# Fitting a nanobody to an AsnC/Lrp ligand-binding domain

A surface that mixes carboxylates with hydrophobic side chains poses a chemical problem: a binder must cover the nonpolar groups while leaving the charges either paired or in water. The target here, an archaeal transcription regulator AsnC/Lrp ligand binding domain-containing protein, presented such a surface along a helix and its neighbouring strands. All structures and binding outcomes below were predicted by computation, and none came from an assay.

Target sequence: MVIGITMVKVVHGQERSVYCSIKGKDGILDVYHIFGEYDFFVVLQAEGLVKLSELMENIQETHNVVLARTILVGWDSGLQEHPAAKAQV

Starting nanobody: EVQLQASGGGFVQPGGSLRLSCAASGYLSGRIAVGWFRQAPGKEREFVSAILGSVLPLTYYADSVKGRFTISRDNSKNTVYLQMNSLRAEDTATYYCAPADVTDDSVKLSEGAYWGQGTQVTVSS

Modelled complex:
């Protein structure tokens, strides 16, 4: 299991609607309303980095989300890198 | 359907650099992985590099290019870049970008992917 933290900026005035949309998704552990450039601090869990990346894309593509940005990914050290893969063409 | 077009190839001397672009015809979702592949005359097509995601970008490289090539993504331009440094004669090929299927264990060309014309990279002294 991997944990990710994503900050989310939403369309002004749509904070409640987006909060409800995000909180209902599988893999969301917590959603915190924050102050500053971003509106939410979202804690995510997934079975691997590919699944975590897919969940973060789902969040960014949620209606009224302006931008999502990854802050942290954790479990074991070095989780941001994958082994090189050979092409299978 | 998003179509990908490779550009930016050219002629360079060994040790030189080039930056290739893979421009999408419309919105390029971060759920779509983009792969760079290359083919030299008389050889089989080989994987070069891939990128998946816009929020948490995951990058992949063939062993032959690791440390020399860097893949990146500019979401505002719907474009993926391949920065190629320390070029060698063996990097000479036609380079293509196409949708890729990525798992934790592998990167491979998506079924039915359209290759387009590709872009020629020639590294010669």
């Amino acid at each position: 299991m991997v944990i990710g933290i994503t900050m989310v900026k939403v369309v002004h005035g749509q904070e409640r609607s987006v909060y409800c949309s995000i909180k209902g998704k599988d893999g969301i552990l917590d959603v915190y309303h924050i102050f500053g450039e971003y509106d939410f601090f979202v804690v995510l869990q997934a079975e691997g980095l590919v699944k975590l990346s897919e969940l973060m894309e789902n969040i960014q593509e949620t209606h009224n989300v302006v931008l999502a940005r990854t802050i942290l990914v954790g479990w074991d050290s070095g989780l941001q890198e994958h082994p090189a893969a050979k092409a299978q063409v | 359907e998003v179509q990908l077009q490779a550009s930016g190839g050219g002629f360079v001397q060994p040790g030189g650099s080039l930056r290739l672009s893979c421009a999408a015809s419309g919105y390029l979702s971060g759920r779509i992985a983009v792969g760079w592949f290359r083919q030299a005359p008389g050889k089989e097509r080989e994987f070069v590099s891939a990128i998946l995601g816009s929020v948490l970008p995951l990058t992949y490289y063939a062993d032959s290019v690791k440390g020399r090539f860097t893949i990146s993504r500019d979401n505002s331009k719907n474009t993926v870049y391949l920065q190629m440094n320390s070029l060698r004669a063996e990097d000479t090929a036609t380079y293509y970008c196409a949708p890729a299927d990525v798992t934790d264990d592998s990167v491979k060309l998506s079924e039915g992917a359209y290759w387009g014309q590709g872009t020629q990279v020639t590294v010669s002294s």

Numbering is sequential along each chain and follows no antibody scheme. Each candidate carried substitutions in the template, meaning the best nanobody so far.

## CDR1 and CDR2 along the helix

The first candidate, S54R, left predicted binding essentially unchanged and was not kept. Serine had hydrogen-bonded to target E57 and Q60. Arginine preserved only the backbone hydrogen bond to E57, while binder Y60 gained contact with target A85, so the serine hydroxyl appeared dispensable.

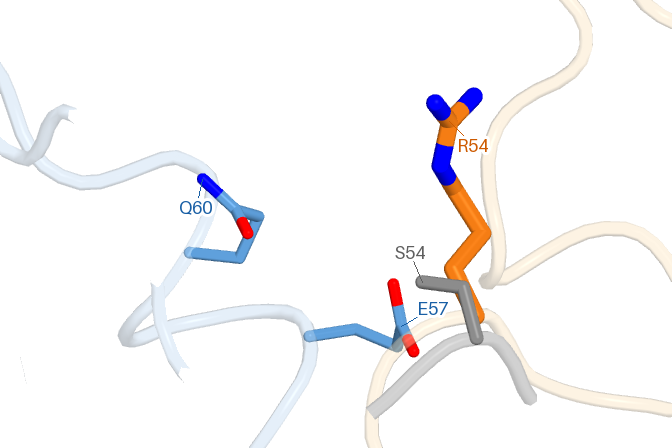
S54R beside target E57 and Q60, with the old side chain gray, the new one orange and target residues blue. In every panel, a dashed line is a polar contact in that particular model; some don't hold up in repeat predictions, and the text doesn't count them.

Combining G30P, L52F and L58R also made no appreciable difference to predicted binding. Phenylalanine lay against target S53 and E54, and CDR3 gained contacts with target G48, L49 and V50. However, arginine gave up leucine's packing on target V50 and S53, and binder S29 lost its hydrogen bond to target E61. Gains and losses may have cancelled, and the template stayed.

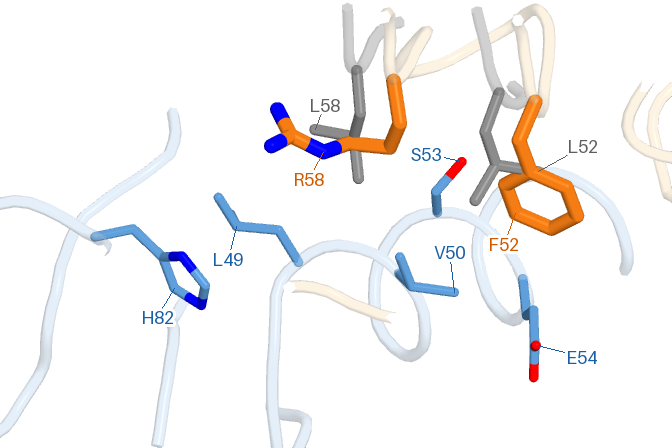
L52F and L58R near target L49, V50, S53 and E54.

With S54W and V55D, predicted binding was greatly reduced, and no reliable complex was modelled. Binder V55 had nestled among target M56, Q60, A68 and R69. Burying a carboxylate there would probably be costly because it must shed water, although the bulky tryptophan could also have contributed.

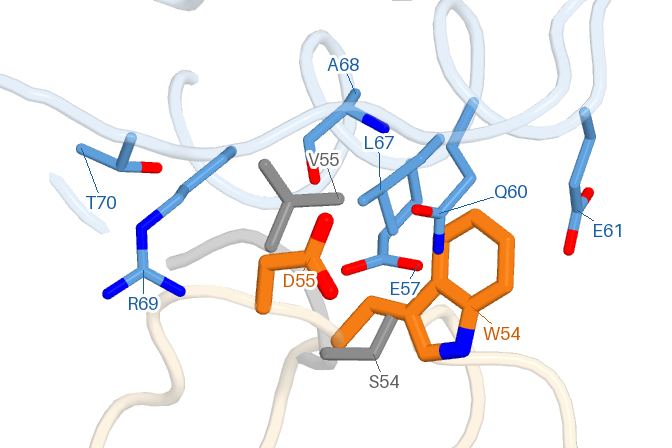
S54W and V55D laid onto the template's pose, near target E57, Q60, A68 and R69.

V55I alone reduced predicted binding. Isoleucine kept valine's packing and its backbone hydrogen bonds to target E57 and T70, and now pressed against those residues too. The contacts did not explain the loss, though the extra carbon may have crowded a snug site.

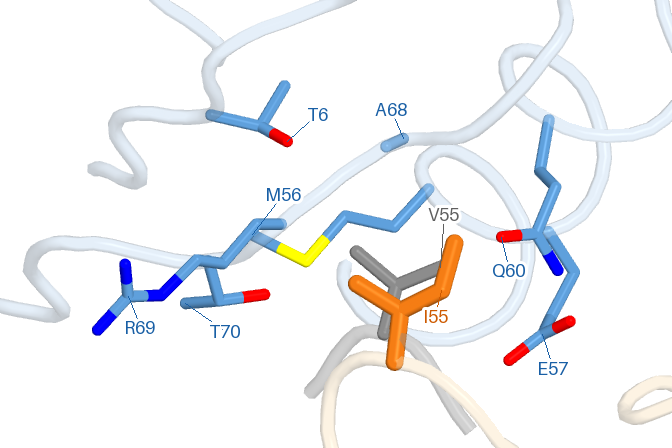
V55I among target M56, E57, Q60, A68 and T70.

The candidate carrying G30E, G53S and L58I showed sharply reduced predicted binding and could not be placed with confidence. Both glycines had skirted target E57. Glutamate might have been repelled there, serine might have lacked room, or isoleucine might have fitted the helix poorly.

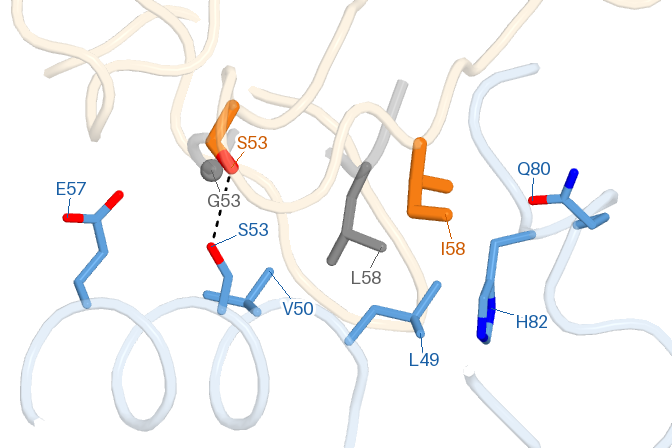
G53S and L58I near target L49, V50, S53 and E57.

Pairing V55Q with L58W greatly reduced predicted binding, leaving no dependable pose. Valine's hydrophobic surface became a polar amide, and a large indole replaced the leucine covering target L49, V50 and S53. Either could have disturbed the packing.

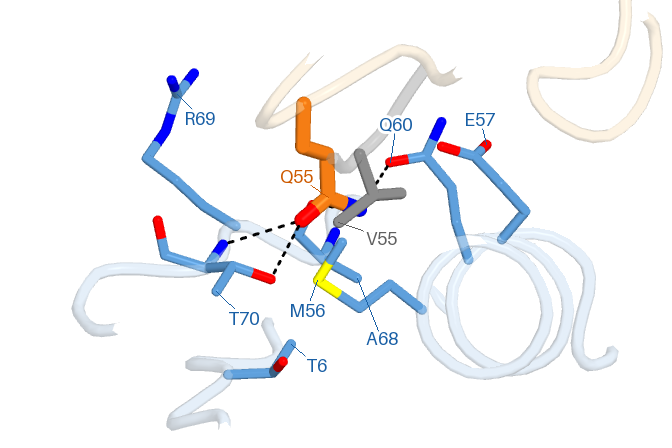
V55Q among target M56, Q60, A68 and R69.

## CDR2, CDR3 and the start of the helix

S54D, D104V and K108E together reduced predicted binding severely, and the complex was uncertain. Aspartate put a negative charge where serine had bonded to target E57, making repulsion plausible. Binder D104 had only grazed target G48, L49 and V50, and binder K108 had no stable partner, but neither change could be excluded as a cause.

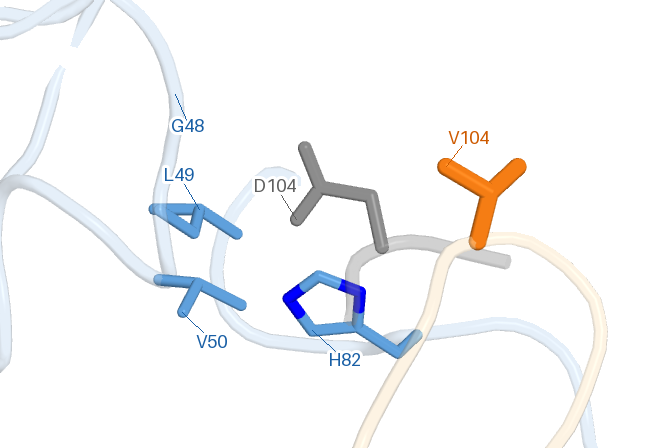
D104V laid onto the template's pose, near target G48, L49 and V50.

For V55R with K108L, predicted binding was again greatly reduced, with no trustworthy arrangement. A long, charged side chain probably suited valine's niche beside target M56 and A68 poorly, despite the acidic helix nearby, though its effect was not isolated.

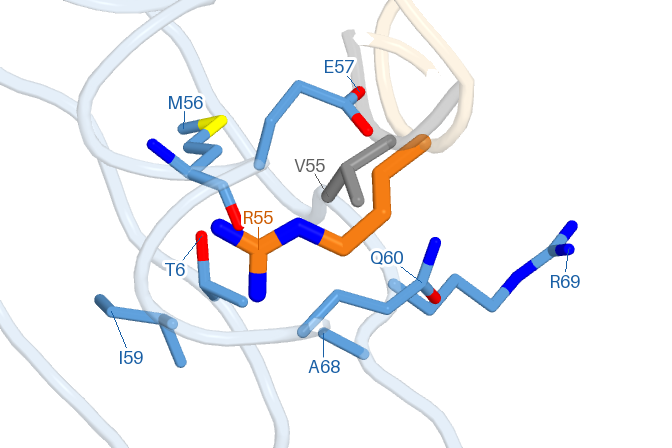
V55R laid onto the template's pose, among target M56, E57, Q60 and A68.

The single substitution L58M reduced predicted binding. Leucine had covered target L49, V50 and S53, whereas methionine reached only L49 and the nanobody shifted. Since both are hydrophobic, leucine's branched shape seemed to matter.

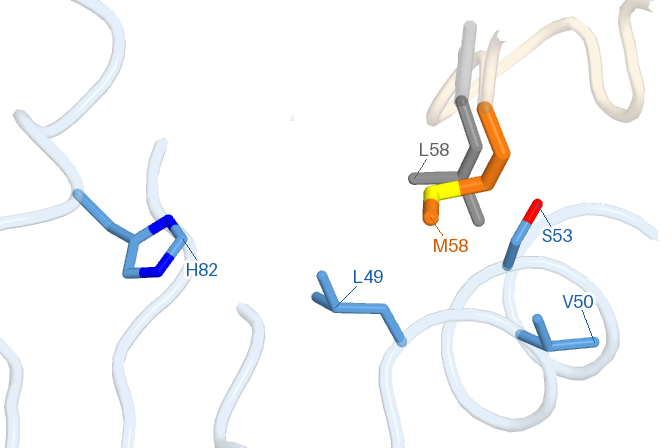
L58M beside target L49, V50 and S53.

L52Y improved predicted binding, and this candidate became the template. Leucine had merely brushed target V50 and S53, but tyrosine rested on both and on E54, probably because its broad ring spanned the gap to the helix. Binder V102 also met target V50, while binder D104 contacted target G48 and hydrogen-bonded to the L49 backbone. Binder R31 lost its packing against target E57.

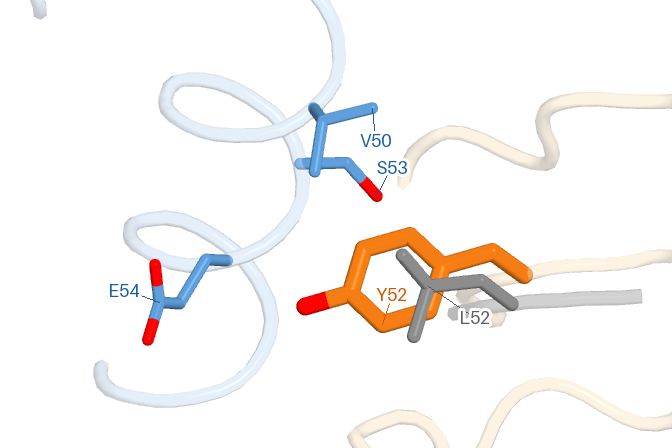
L52Y beside target V50, S53 and E54.

## The target's C-terminal segment and the site around M56

After P57I, predicted binding was about the same, so the template retained proline. Proline had made no lasting contact, and isoleucine only just reached target Q88. In the shifted pose, binder R31 and Y60 met target E57 and A84 respectively, but binder Y27 lost its hydrogen bond to target E61.

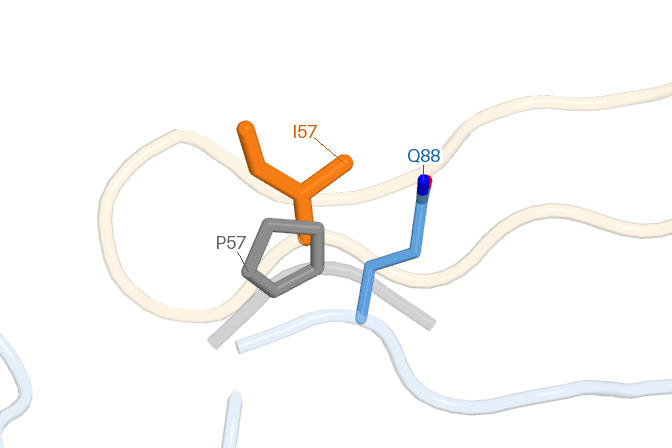
P57I near target Q88.

V55L with D105S reduced predicted binding. Leucine kept valine's contacts with target M56, Q60 and A68 but lost R69, while the new serine formed a main-chain hydrogen bond with target K86. A poorer fit at binder position 55 would agree with V55I, although removing the aspartate could also have mattered.

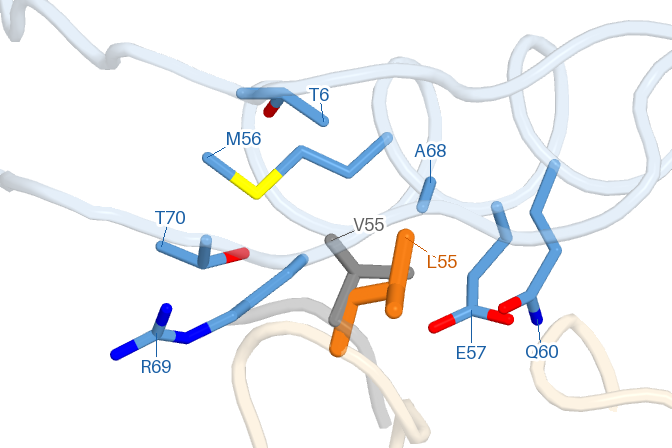
V55L among target M56, Q60, A68 and R69.

## The acidic face of the helix

When R31Y and Y52I were combined, predicted binding was greatly reduced and no convincing pose emerged. Arginine had supplied a salt bridge to target E61 and a hydrogen bond to target N58. The candidate lacked both that charge and the ring on target V50, S53 and E54, so the cause could not be apportioned.

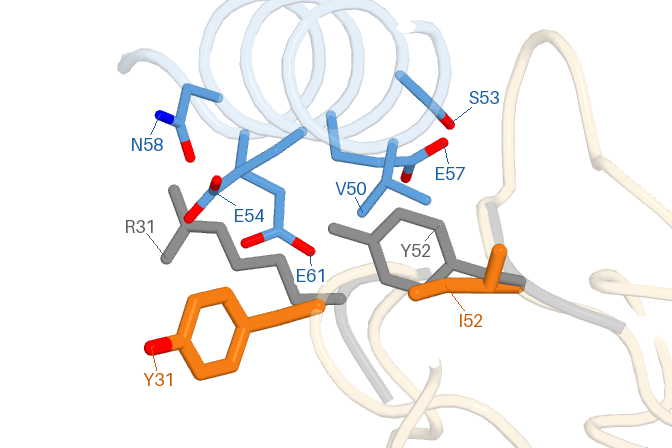
R31Y and Y52I laid onto the template's pose, near target V50, E54, N58 and E61.

G30S with G53L brought a large reduction in predicted binding. Serine gained a hydrogen bond to target E57, but leucine found no steady partner, the nanobody moved, and binder Y27 and S29 lost their bonds to target E61. Glycine at binder position 53 may have allowed a close approach or backbone shape that leucine could not.

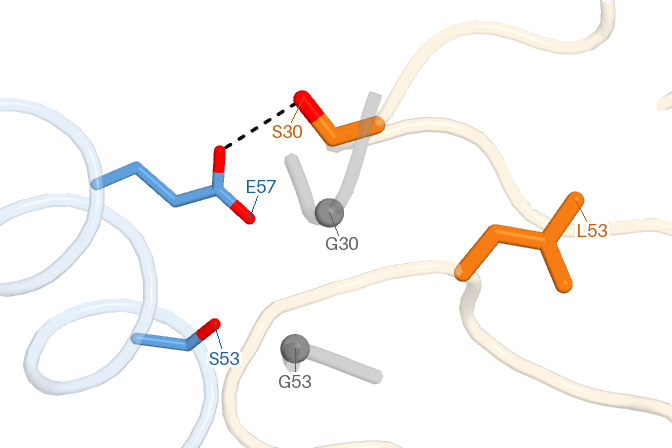
G30S and G53L beside target S53 and E57.

Together, G30S, S54R and P57I improved predicted binding, and all three entered the template. Serine again bonded to target E57, while arginine traded the former serine's hydrogen bonds for a salt bridge to E57 and packing on E57 and Q60. Isoleucine skimmed target K86, A87 and Q88. As the pose shifted, binder Y52 gained a hydrogen bond to target E54, and binder Y27 and S29 released target E61.

S54R and P57I had each been neutral alone on earlier templates, so the gain may have come from G30S or from cooperation. It also pointed to G53L as the likelier problem in the preceding candidate.

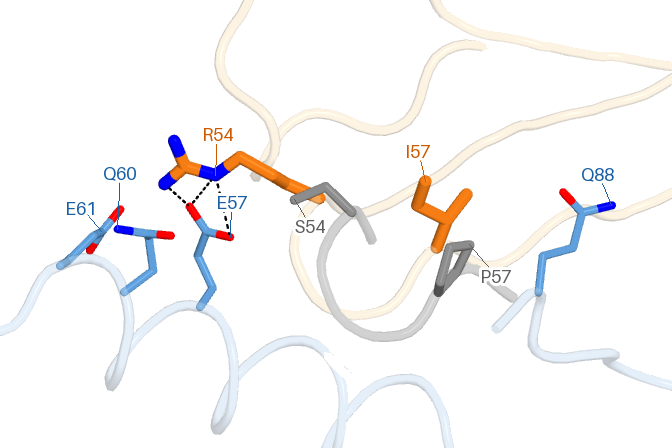
S54R and P57I near target E57, Q60 and Q88.

## The CDR2 tip and the flanking loops

On this template, V55F strongly reduced predicted binding. The ring contacted target M56, E57 and Q60, but packing on A68 and the backbone bond to T70 disappeared, as did binder Y52's bond to target E54. New main-chain bonds to target K86 and Q88 did not compensate. Phenylalanine was probably too large for valine's seat.

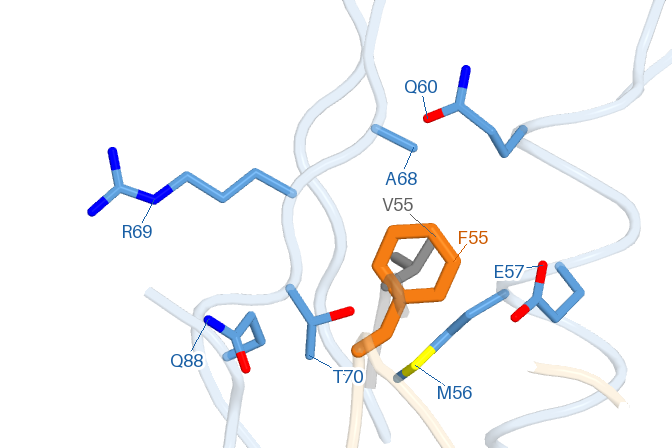
V55F among target M56, Q60, A68, T70 and Q88.

The CDR3 pair A100V and G112Y improved predicted binding and was carried forward. Neither position touched the target consistently, before or after. Elsewhere, binder I57 settled against target Q88, binder T59 bonded to the target K86 backbone, and binder Y60 met target A84. Binder Y52 and V55 lost packing on target S53 and R69 respectively. An indirect effect on loop shape was plausible, but neither substitution could be credited alone.

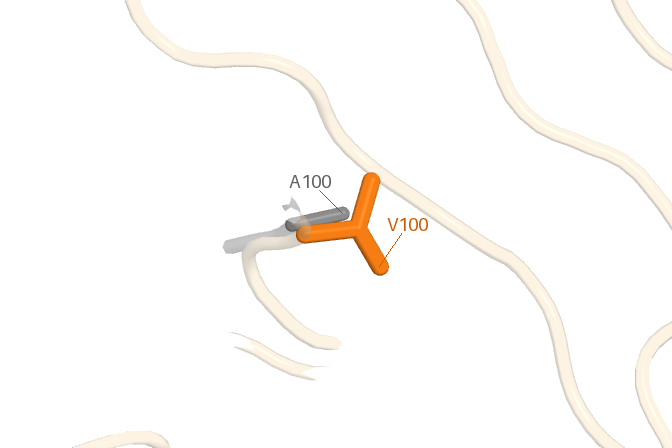
A100V, with no target residue close enough to be drawn.

With L56Q, I57E and D104L, predicted binding was greatly reduced and the pose was unresolved. Binder L56 had lain among target L52, S53, M56 and V73, a largely nonpolar setting unlikely to suit glutamine. Glutamate added charge where isoleucine had met target Q88, and leucine's side chain could not reproduce aspartate's hydrogen bonds to the backbone of target L49 and V50. Any of these could have contributed.

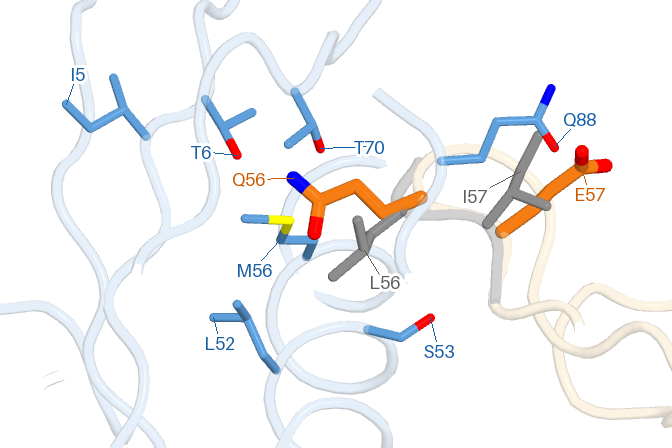
L56Q and I57E laid onto the template's pose, near target L52, S53, M56 and Q88.

A candidate with S30L, R54T and V55I had much reduced predicted binding. Leucine lost serine's hydrogen bond to target E57, and threonine replaced the salt bridge there with hydrogen bonds. Isoleucine again touched more of its site than valine, while the pose shifted and binder I57 left target Q88. Lost charge pairing and crowding were both possible causes.

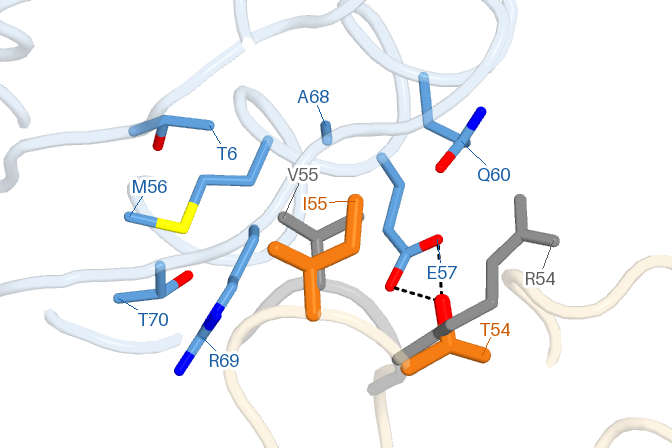
R54T and V55I among target M56, E57, Q60, A68 and T70.

## The whole interface

The best design carried G30S, L52Y, S54R, P57I, A100V and G112Y. Its predicted binding was greatly improved over the start, and its interface was modelled with confidence.

Final nanobody: EVQLQASGGGFVQPGGSLRLSCAASGYLSSRIAVGWFRQAPGKEREFVSAIYGRVLILTYYADSVKGRFTISRDNSKNTVYLQMNSLRAEDTATYYCAPVDVTDDSVKLSEYAYWGQGTQVTVSS

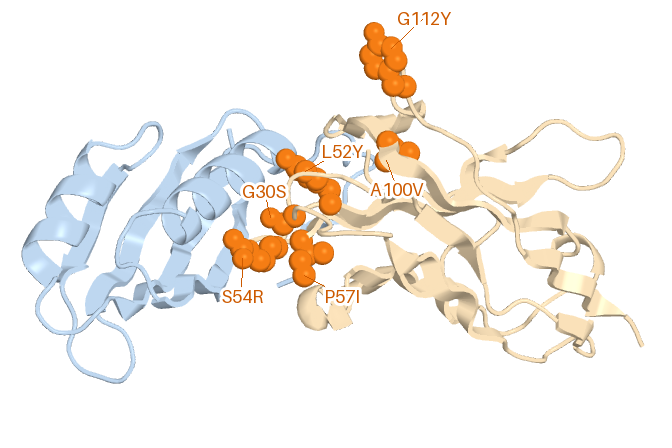
The final complex, with the target pale blue, the binder pale orange and side chains that differ from the start as orange spheres.

The predictions favored a closely fitted aliphatic core in CDR2: V55 against target M56, Q60 and A68, L56 against target L52, M56 and V73, and L58 over target L49 and V50. Beside it, they favored tyrosine at binder position 52, able to hydrogen-bond to target E54.

Around this core, the preferred design answered the acidic helix with donors and positive charges: binder S30 and R54 for target E57, and binder R31 for target N58 and E61. Binder D104 bonded to the backbone at the helix start and, with binder I57 and T59, made main-chain bonds to the target's C-terminal segment. Binder V100 and Y112 were favored as a pair without steady target contact.

The predictions argued against larger or polar residues at binder position 55 and methionine at 58. Less directly, because the substitutions came in groups, they disfavored replacing binder G53 or R31, making binder L56 polar, removing the carboxylate of binder D104, or placing new acidic side chains opposite the target's glutamates.